Substitutions in a nanobody against an LSM domain protein

Target, an LSM domain protein: MTYDEVKRFLHKKIIVTDIDGNRIKGIFTNTVSEYDTSSGKEEIELDAGKVFYGIPLDEIKDIIEIK

Starting binder, a nanobody: EVQLLESGGGLVQAGDSLRLSCAASGRSPSSYTMGWFRQAPGKEREFVAAIVWRRGITYYADSVKGRFTISRDNAKNTVYLQMNSLKPEDTAIYYCAAAEPPDIEKFTDPSYVDYWGQGTQVTVSS

Predicted starting complex, target first:
């Protein structure tokens, strides 16, 4: 996905479907620029409670907002 | 088969930084999730951080989020753990870990880890 596609979900509870079909549930807490990520790519930050994820945008297939 | 060799542990002061390295040999780590667990005296081995090698997806225990950063170097088959703002509570043996888990969440459970390093001691004094 692109930054413009993901930014509308910022601070929302979401399910991310990655390109392999895995689903990751959490709160979208931040976007991280390519200069600040270990991947060298722009990422989203996802708070799943016990763990936090950094997911490169090109690894995201789809995002669904949930309540 | 993969073999994991940690380095970079030591004794530091609270607030200091330290970088751990884990070199993978035997096979390319490209199909693995790699990461770090730690074990303090009298406690169970706990998840710290992981990276899905090929995809670059990272994840962290909440206790280290914002302070620790996991990264990889494809040319060296090496994963790094940059540990900033170290606290005495971070004192532990740090173990490099690798697995081909069926989903990314299972790596946080040590029972799903396929390969362990020998461990490297990190001691943070006040």
């Amino acid at each position: 996905m692109t930054y413009d596609e993901v930014k509308r979900f910022l601070h929302k509870k979401i399910i991310v479907t990655d390109i392999d079909g895995n689903r990751i549930k959490g709160i979208f807490t931040n976007t991280v620029s390519e200069y600040d990520t270990s991947s060298g790519k722009e990422e989203i930050e996802l708070d799943a409670g016990k763990v936090f994820y950094g997911i490169p945008l090109d690894e995201i297939k789809d995002i669904i907002e949930i309540k | 088969e993969v073999q994991l060799l940690e380095s970079g542990g030591g004794l530091v002061q609270a607030g200091d930084s330290l970088r751990l390295s884990c070199a993978a040999s035997g096979r390319s780590p490209s199909s693995y999730t790699m990461g770090w667990f730690r074990q303090a005296p009298g406690k169970e081995r706990e998840f710290v951080a992981a990276i899905v090698w090929r995809r670059g997806i990272t994840y962290y225990a909440d206790s280290v989020k914002g302070r620790f950063t996991i990264s990889r170097d494809n040319a060296k088959n090496t994963v790094y753990l940059q540990m900033n703002s170290l606290k005495p509570e971070d004192t532990a043996i740090y173990y490099c870990a690798a697995a081909e888990p069926p989903d990314i969440e299972k790596f946080t459970d040590p029972s799903y880890v396929d390969y362990w390093g020998q461990g490297t001691q990190v001691t943070v004094s006040s």

The site centres on the target's strand from Phe52 to Pro56 and the loop before it, with further strand and loop residues around Asp18 to Ile24, Ser38 and Glu43, and Glu59 in a helix. Numbering is sequential along each chain, without an antibody scheme. Nothing here has been made or tested; structures and outcomes alike are computed.

Every substitution is in the binder, and each variant is compared with the working design, the best so far. At first that is the starting nanobody, whose placement on the target is uncertain.

1. Q: Ile51Leu + Tyr59His + Ile104Ser changes two CDR2 residues and one in CDR3, none with known contacts. Is this variant predicted to bind worse than the working design?

A: Yes, worse. Its placement is still uncertain, and no single substitution can be blamed.

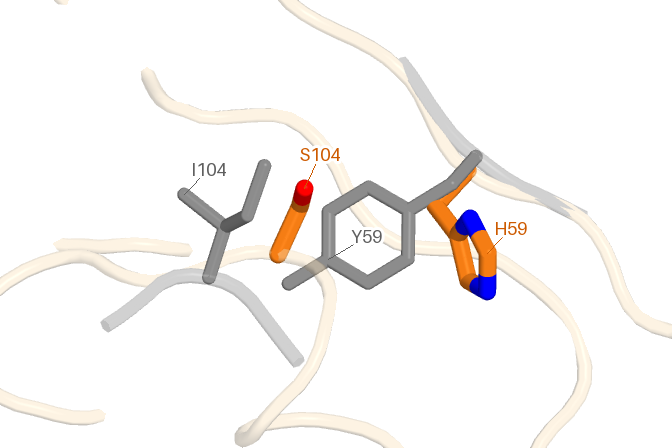
Binder Ile104Ser and Tyr59His, with the old binder laid onto the new pose; close-ups show old side chains gray, new ones orange and target residues blue, though none is near enough here. The close-ups each come from a single predicted structure, whose polar contacts are dashed; only those that persist from model to model count as bonds in the text.

2. Q: Ile57Leu + Thr58Arg + Glu105Asp also spans CDR2 and CDR3, at positions without established partners. Is its predicted effect affinity-enhancing, affinity-reducing or neutral?

A: Affinity-reducing. No reliable pose emerges, and the three effects cannot be separated.

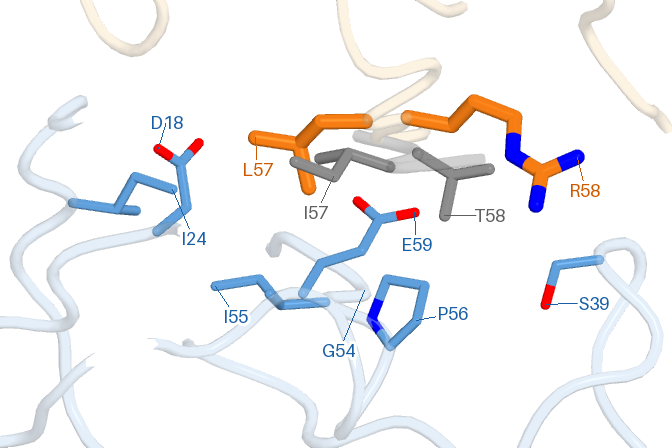
Binder Thr58Arg and Ile57Leu, with target Gly54, Ile55, Pro56 and Glu59.

3. Q: Thr108Ala removes a hydroxyl and a methyl from a CDR3 residue with no known partner. Is predicted binding better, worse or the same?

A: Worse. The docking remains unresolved, so contacts cannot say which group is missed.

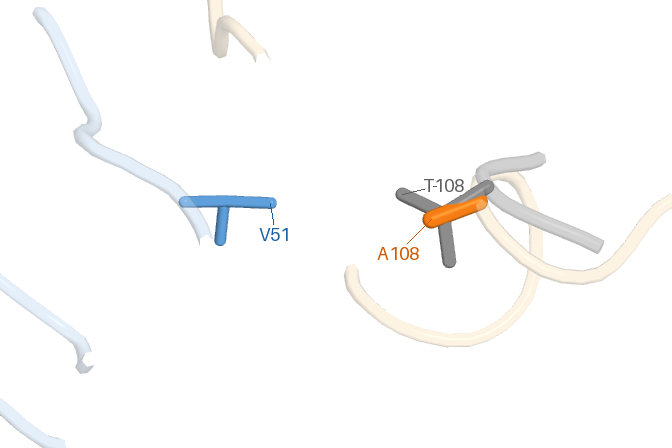
Binder Thr108Ala, with target Val51.

4. Q: Ile104Val shortens a CDR3 side chain, its contacts still unknown, by one carbon. Does it reduce predicted affinity?

A: Yes, it reduces it. Hydrophobic reach may matter here, though no dependable pose shows it.

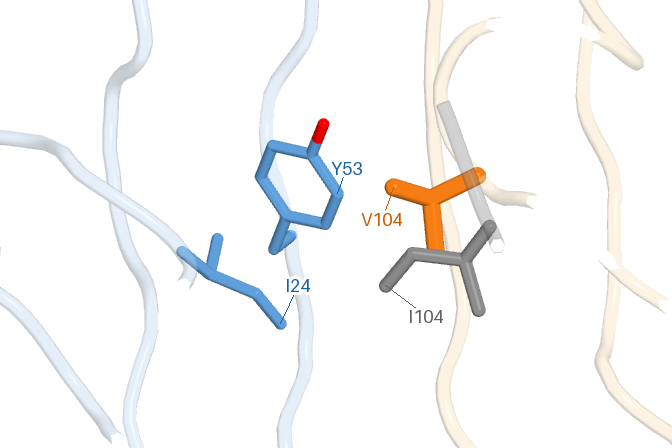
Binder Ile104Val, with target Ile24 and Tyr53.

5. Q: Thr108Ile keeps the branching of the unplaced CDR3 threonine but makes it wholly nonpolar. Would predicted binding get stronger?

A: No, it would stay about the same, with placement still in doubt. Beside the alanine result, this suggests that nonpolar bulk matters more than the hydroxyl.

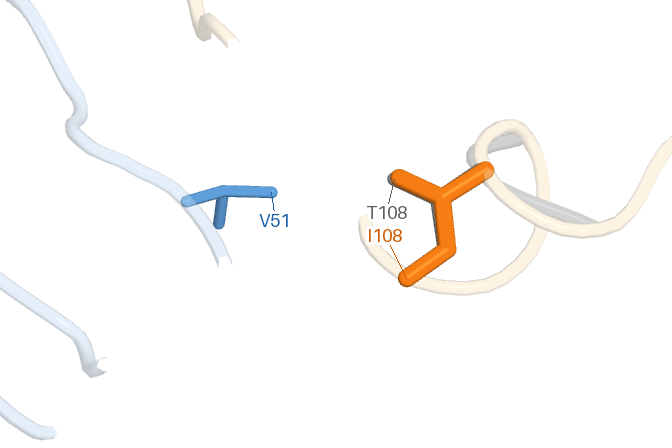
Binder Thr108Ile, with target Val51.

6. Q: Glu105Asp, now alone, shortens an acidic CDR3 residue with no established contact. Is it a predicted upgrade?

A: No, more of a sidegrade. Asp105 grazes target Tyr53, but the working design stays as it is.

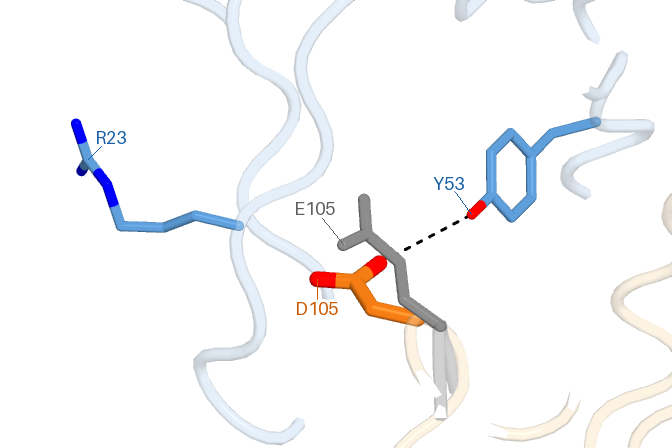
Binder Glu105Asp, with target Arg23 and Tyr53.

7. Q: Thr108Ser keeps the hydroxyl and drops the methyl, again with no known contact to lose. Is this variant expected to bind worse?

A: Yes, worse. The pose is unresolved, but the result fits a need for nonpolar bulk at 108.

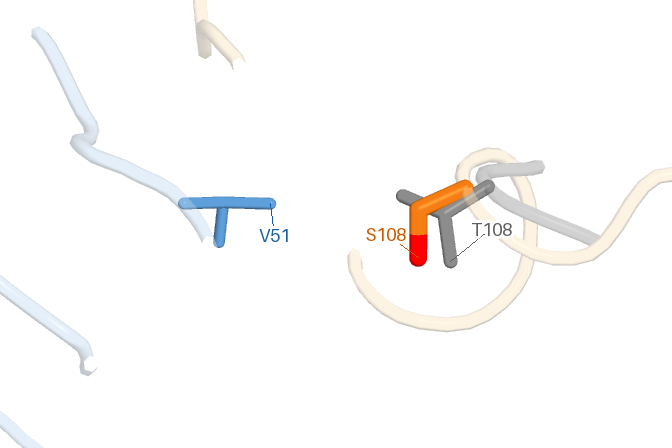
Binder Thr108Ser, with target Val51.

8. Q: Gly56Ser + Asp103Ser + Thr108Leu alters one CDR2 and two CDR3 residues, all without assigned partners. Is it predicted to enhance affinity, reduce it or be neutral?

A: Neutral. The binder still finds no settled position, and opposing effects could be cancelling.

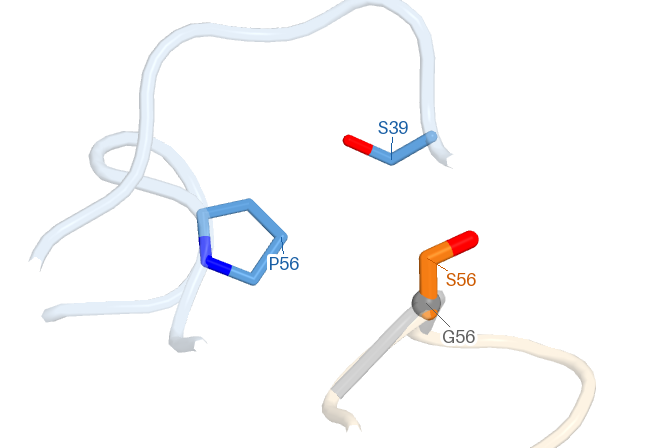
Binder Gly56Ser, with target Ser39 and Pro56.

9. Q: Ile57Ser makes a hydrophobic CDR2 residue, its contacts undefined, small and polar. Is modelled binding better, worse or the same?

A: Worse. Lost nonpolar surface is a plausible cause, though there is no trustworthy pose to check.

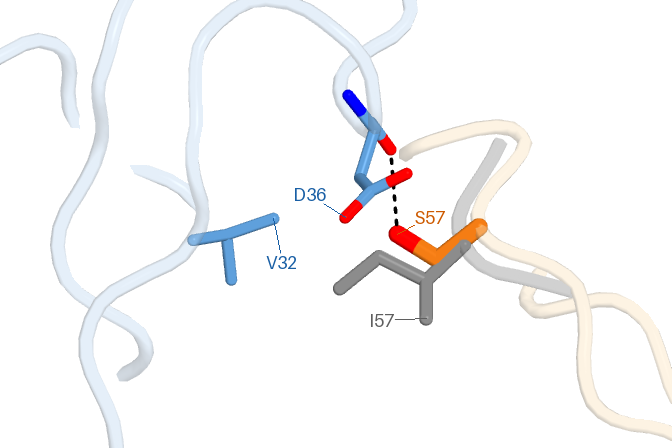
Binder Ile57Ser, with the old binder laid onto the new pose, and target Val32 and Asp36.

10. Q: Arg55Lys exchanges one positive side chain for another in CDR2, where the arginine has no known partner. Does it reduce predicted affinity?

A: No, it raises it greatly, and this variant becomes the working design. The binder now has a defined pose, with Lys55 forming salt bridges to target Asp18, Asp20 and Glu59 and resting against Asp18 and Glu59. Since the charge is unchanged, lysine's compact ammonium tip probably fits this acidic cluster better than arginine's broad, flat guanidinium.

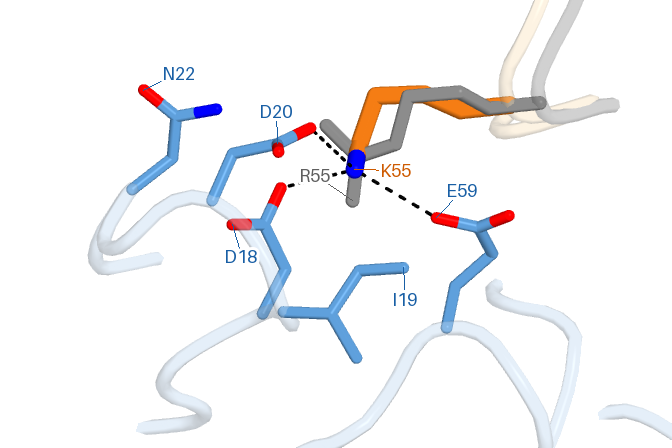
Binder Arg55Lys, with target Asp18, Asp20 and Glu59.

11. Q: Thr58Met alters a CDR2 residue whose backbone hydrogen-bonds to the backbone of target Gly54. Would predicted binding get stronger?

A: No, it would weaken sharply, and the pose becomes uncertain again. Methionine can make the same backbone bond, so perhaps its flexible side chain supports the pairing less well than threonine, which favors an extended backbone.

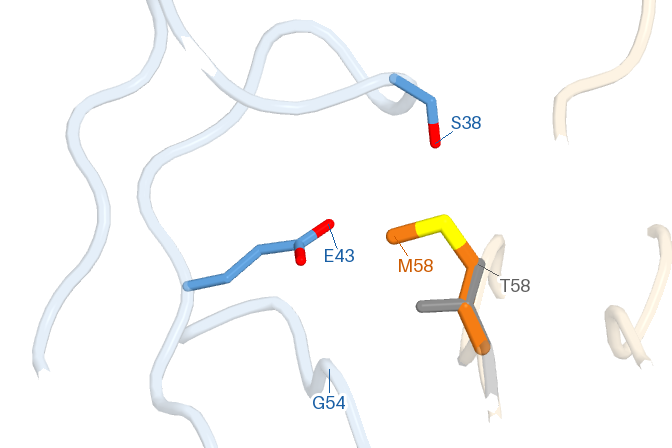
Binder Thr58Met, with the variant laid onto the earlier design's pose, and target Ser38, Glu43 and Gly54.

12. Q: Thr58Tyr puts a large aromatic ring on that same partner of target Gly54. Is it a predicted upgrade?

A: No, a downgrade. The backbone bond survives, Tyr58 lies against target Ser38, Glu43 and Gly54, and binder Asp62 meets target Lys50. These contacts do not explain the decline, but they show that touching more of the target need not help.

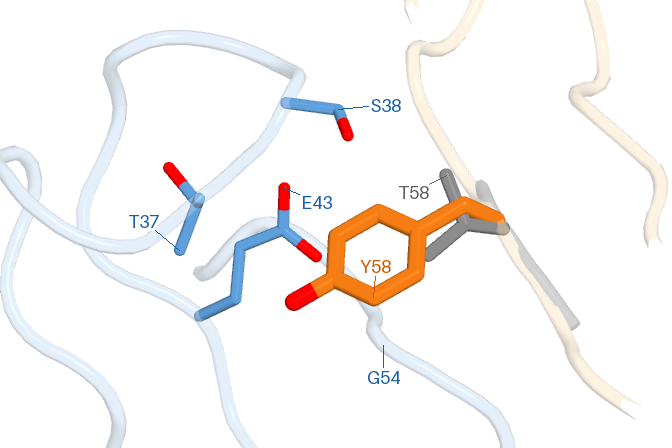
Binder Thr58Tyr, with target Ser38, Glu43 and Gly54.

13. Q: Glu105Asp returns in the Lys55 background, where the CDR3 glutamate only brushes target Tyr53. Is this variant predicted to bind worse?

A: No, it is far better, and it is carried forward. Asp105 is just as marginal a contact, but the backbone of binder Ile104 gains a hydrogen bond to Tyr53, while Lys55 keeps its salt bridges and loses its close packing with target Asp18. The shorter acid may help the loop settle against the target. Its neutrality in variant 6 suggests that the benefit depends on Lys55 anchoring the binder.

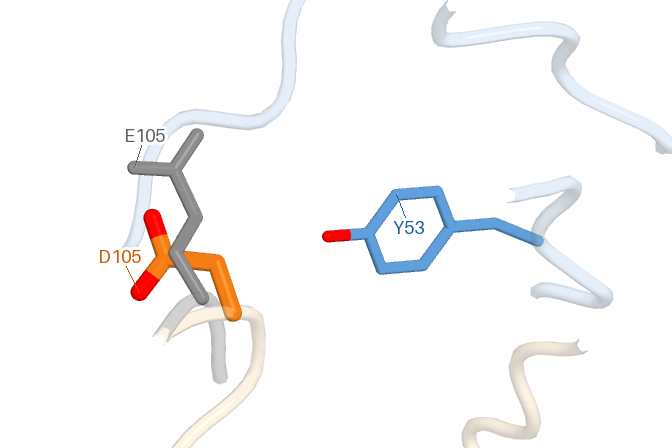
Binder Glu105Asp, with target Tyr53.

14. Q: Ile104Ser replaces the CDR3 residue that nestles against target Asn22 and Ile24 and hydrogen-bonds through its backbone to Tyr53. Is the predicted effect affinity-enhancing, affinity-reducing or neutral?

A: Strongly affinity-reducing. Ser104 holds no lasting contact, and binder Tyr59 comes away from target Val51. Together with the valine result, this suggests that covering Ile24 takes a sizeable hydrophobic side chain.

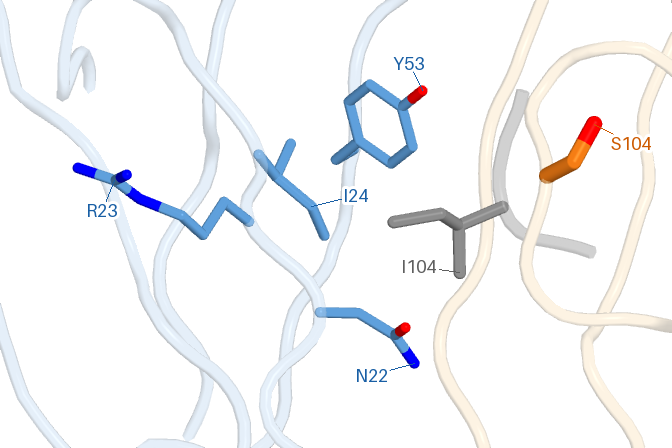
Binder Ile104Ser, with target Asn22, Ile24 and Tyr53.

15. Q: Thr108Asn puts a polar amide where the CDR3 threonine lightly touches target Val51. Is predicted binding better, worse or the same?

A: Much worse. Asn108 still skims Val51, but binder Tyr59 loses its packing there and binder Ile104 loses its backbone bond to target Tyr53. As alanine and serine hinted, nonpolar bulk at 108 may support the neighboring contacts.

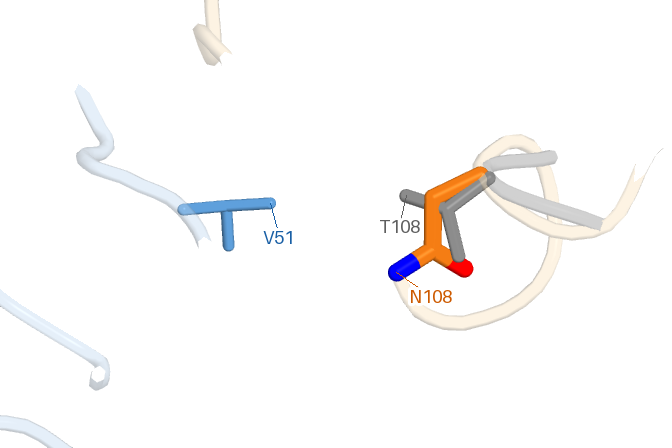
Binder Thr108Asn, with target Val51.

16. Q: Thr58His + Pro102Asp + Ile104Leu changes CDR2's backbone partner for target Gly54, a CDR3 proline with no persistent contact, and the CDR3 residue touching target Asn22, Ile24 and Tyr53. Does it reduce predicted affinity?

A: No, it raises it, and all three substitutions enter the working design. His58 keeps the backbone pairing, adds a side-chain hydrogen bond to Gly54's backbone and sits against that residue. Leu104 still covers Asn22 and Ile24 but lacks the bond to Tyr53, and Asp102 makes no lasting contact. Binder Ile57 gains packing on target Tyr53 and Glu59, while binder Ile70 loses a backbone hydrogen bond to target Ser38. A snugger CDR2 could explain the gain, but no variant isolates the cause.

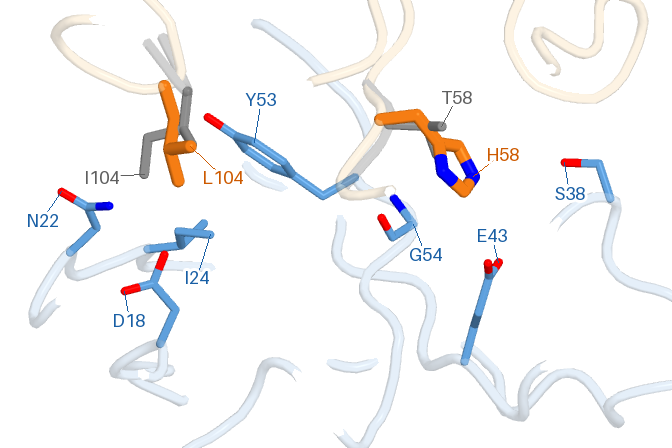
Binder Ile104Leu and Thr58His, with target Asn22, Ile24, Tyr53 and Gly54.

17. Q: Met34Val shortens a CDR1 residue that has no regular contact with the target. Would predicted binding get stronger?

A: No, it would stay about the same, and Met34 is kept. Valine also stays off the interface, which probably explains the indifference.

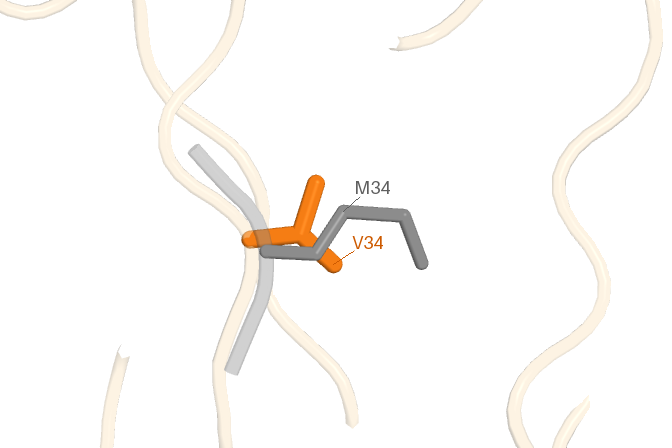
Binder Met34Val, with no target residue near enough to draw.

The best design overall is variant 16, carrying Arg55Lys + Thr58His + Pro102Asp + Ile104Leu + Glu105Asp. It is predicted to bind far better than the start, with a confidently modelled interface.

Final binder: EVQLLESGGGLVQAGDSLRLSCAASGRSPSSYTMGWFRQAPGKEREFVAAIVWRKGIHYYADSVKGRFTISRDNAKNTVYLQMNSLKPEDTAIYYCAAAEPDDLDKFTDPSYVDYWGQGTQVTVSS

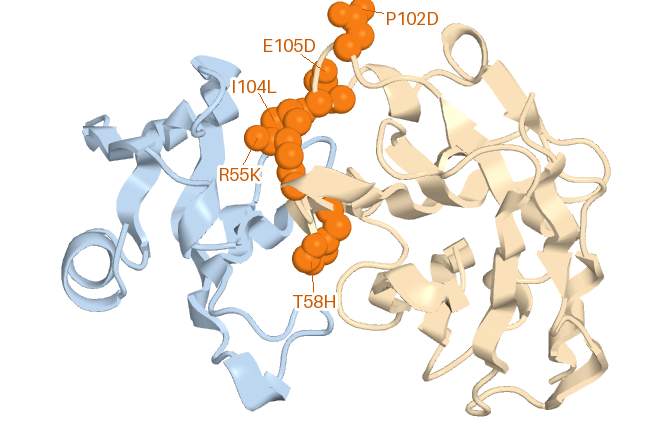
The whole final complex, with the target pale blue, the binder pale orange and side chains that differ from the start as orange spheres.

What does this target want from a binder? The predictions favor lysine at binder position 55, facing the target's acidic Asp18, Asp20 and Glu59. They also favor backbone pairing along the target's strand, from binder His58 to Gly54 and from framework Tyr60 to Phe52. Nonpolar surfaces surround that pairing: binder Ile57 lies on target Tyr53, Ile55 and Glu59, and binder Tyr59 on Val51 and Tyr53. The framework adds Phe47 against target Val51, and Asp62 and Lys65 against Phe52, though these positions are never varied.

In CDR3, the predictions favor isoleucine or leucine at 104 to cover target Asn22 and Ile24, aspartate at 105 once Lys55 is present, and threonine or a larger aliphatic residue at 108, the latter tried only before the pose is defined. Position 58 suits threonine or histidine, with histidine seen only in combination. The predictions disfavor arginine at 55, serine at 57, methionine or tyrosine at 58, valine or serine at 104, and alanine, serine or asparagine at 108.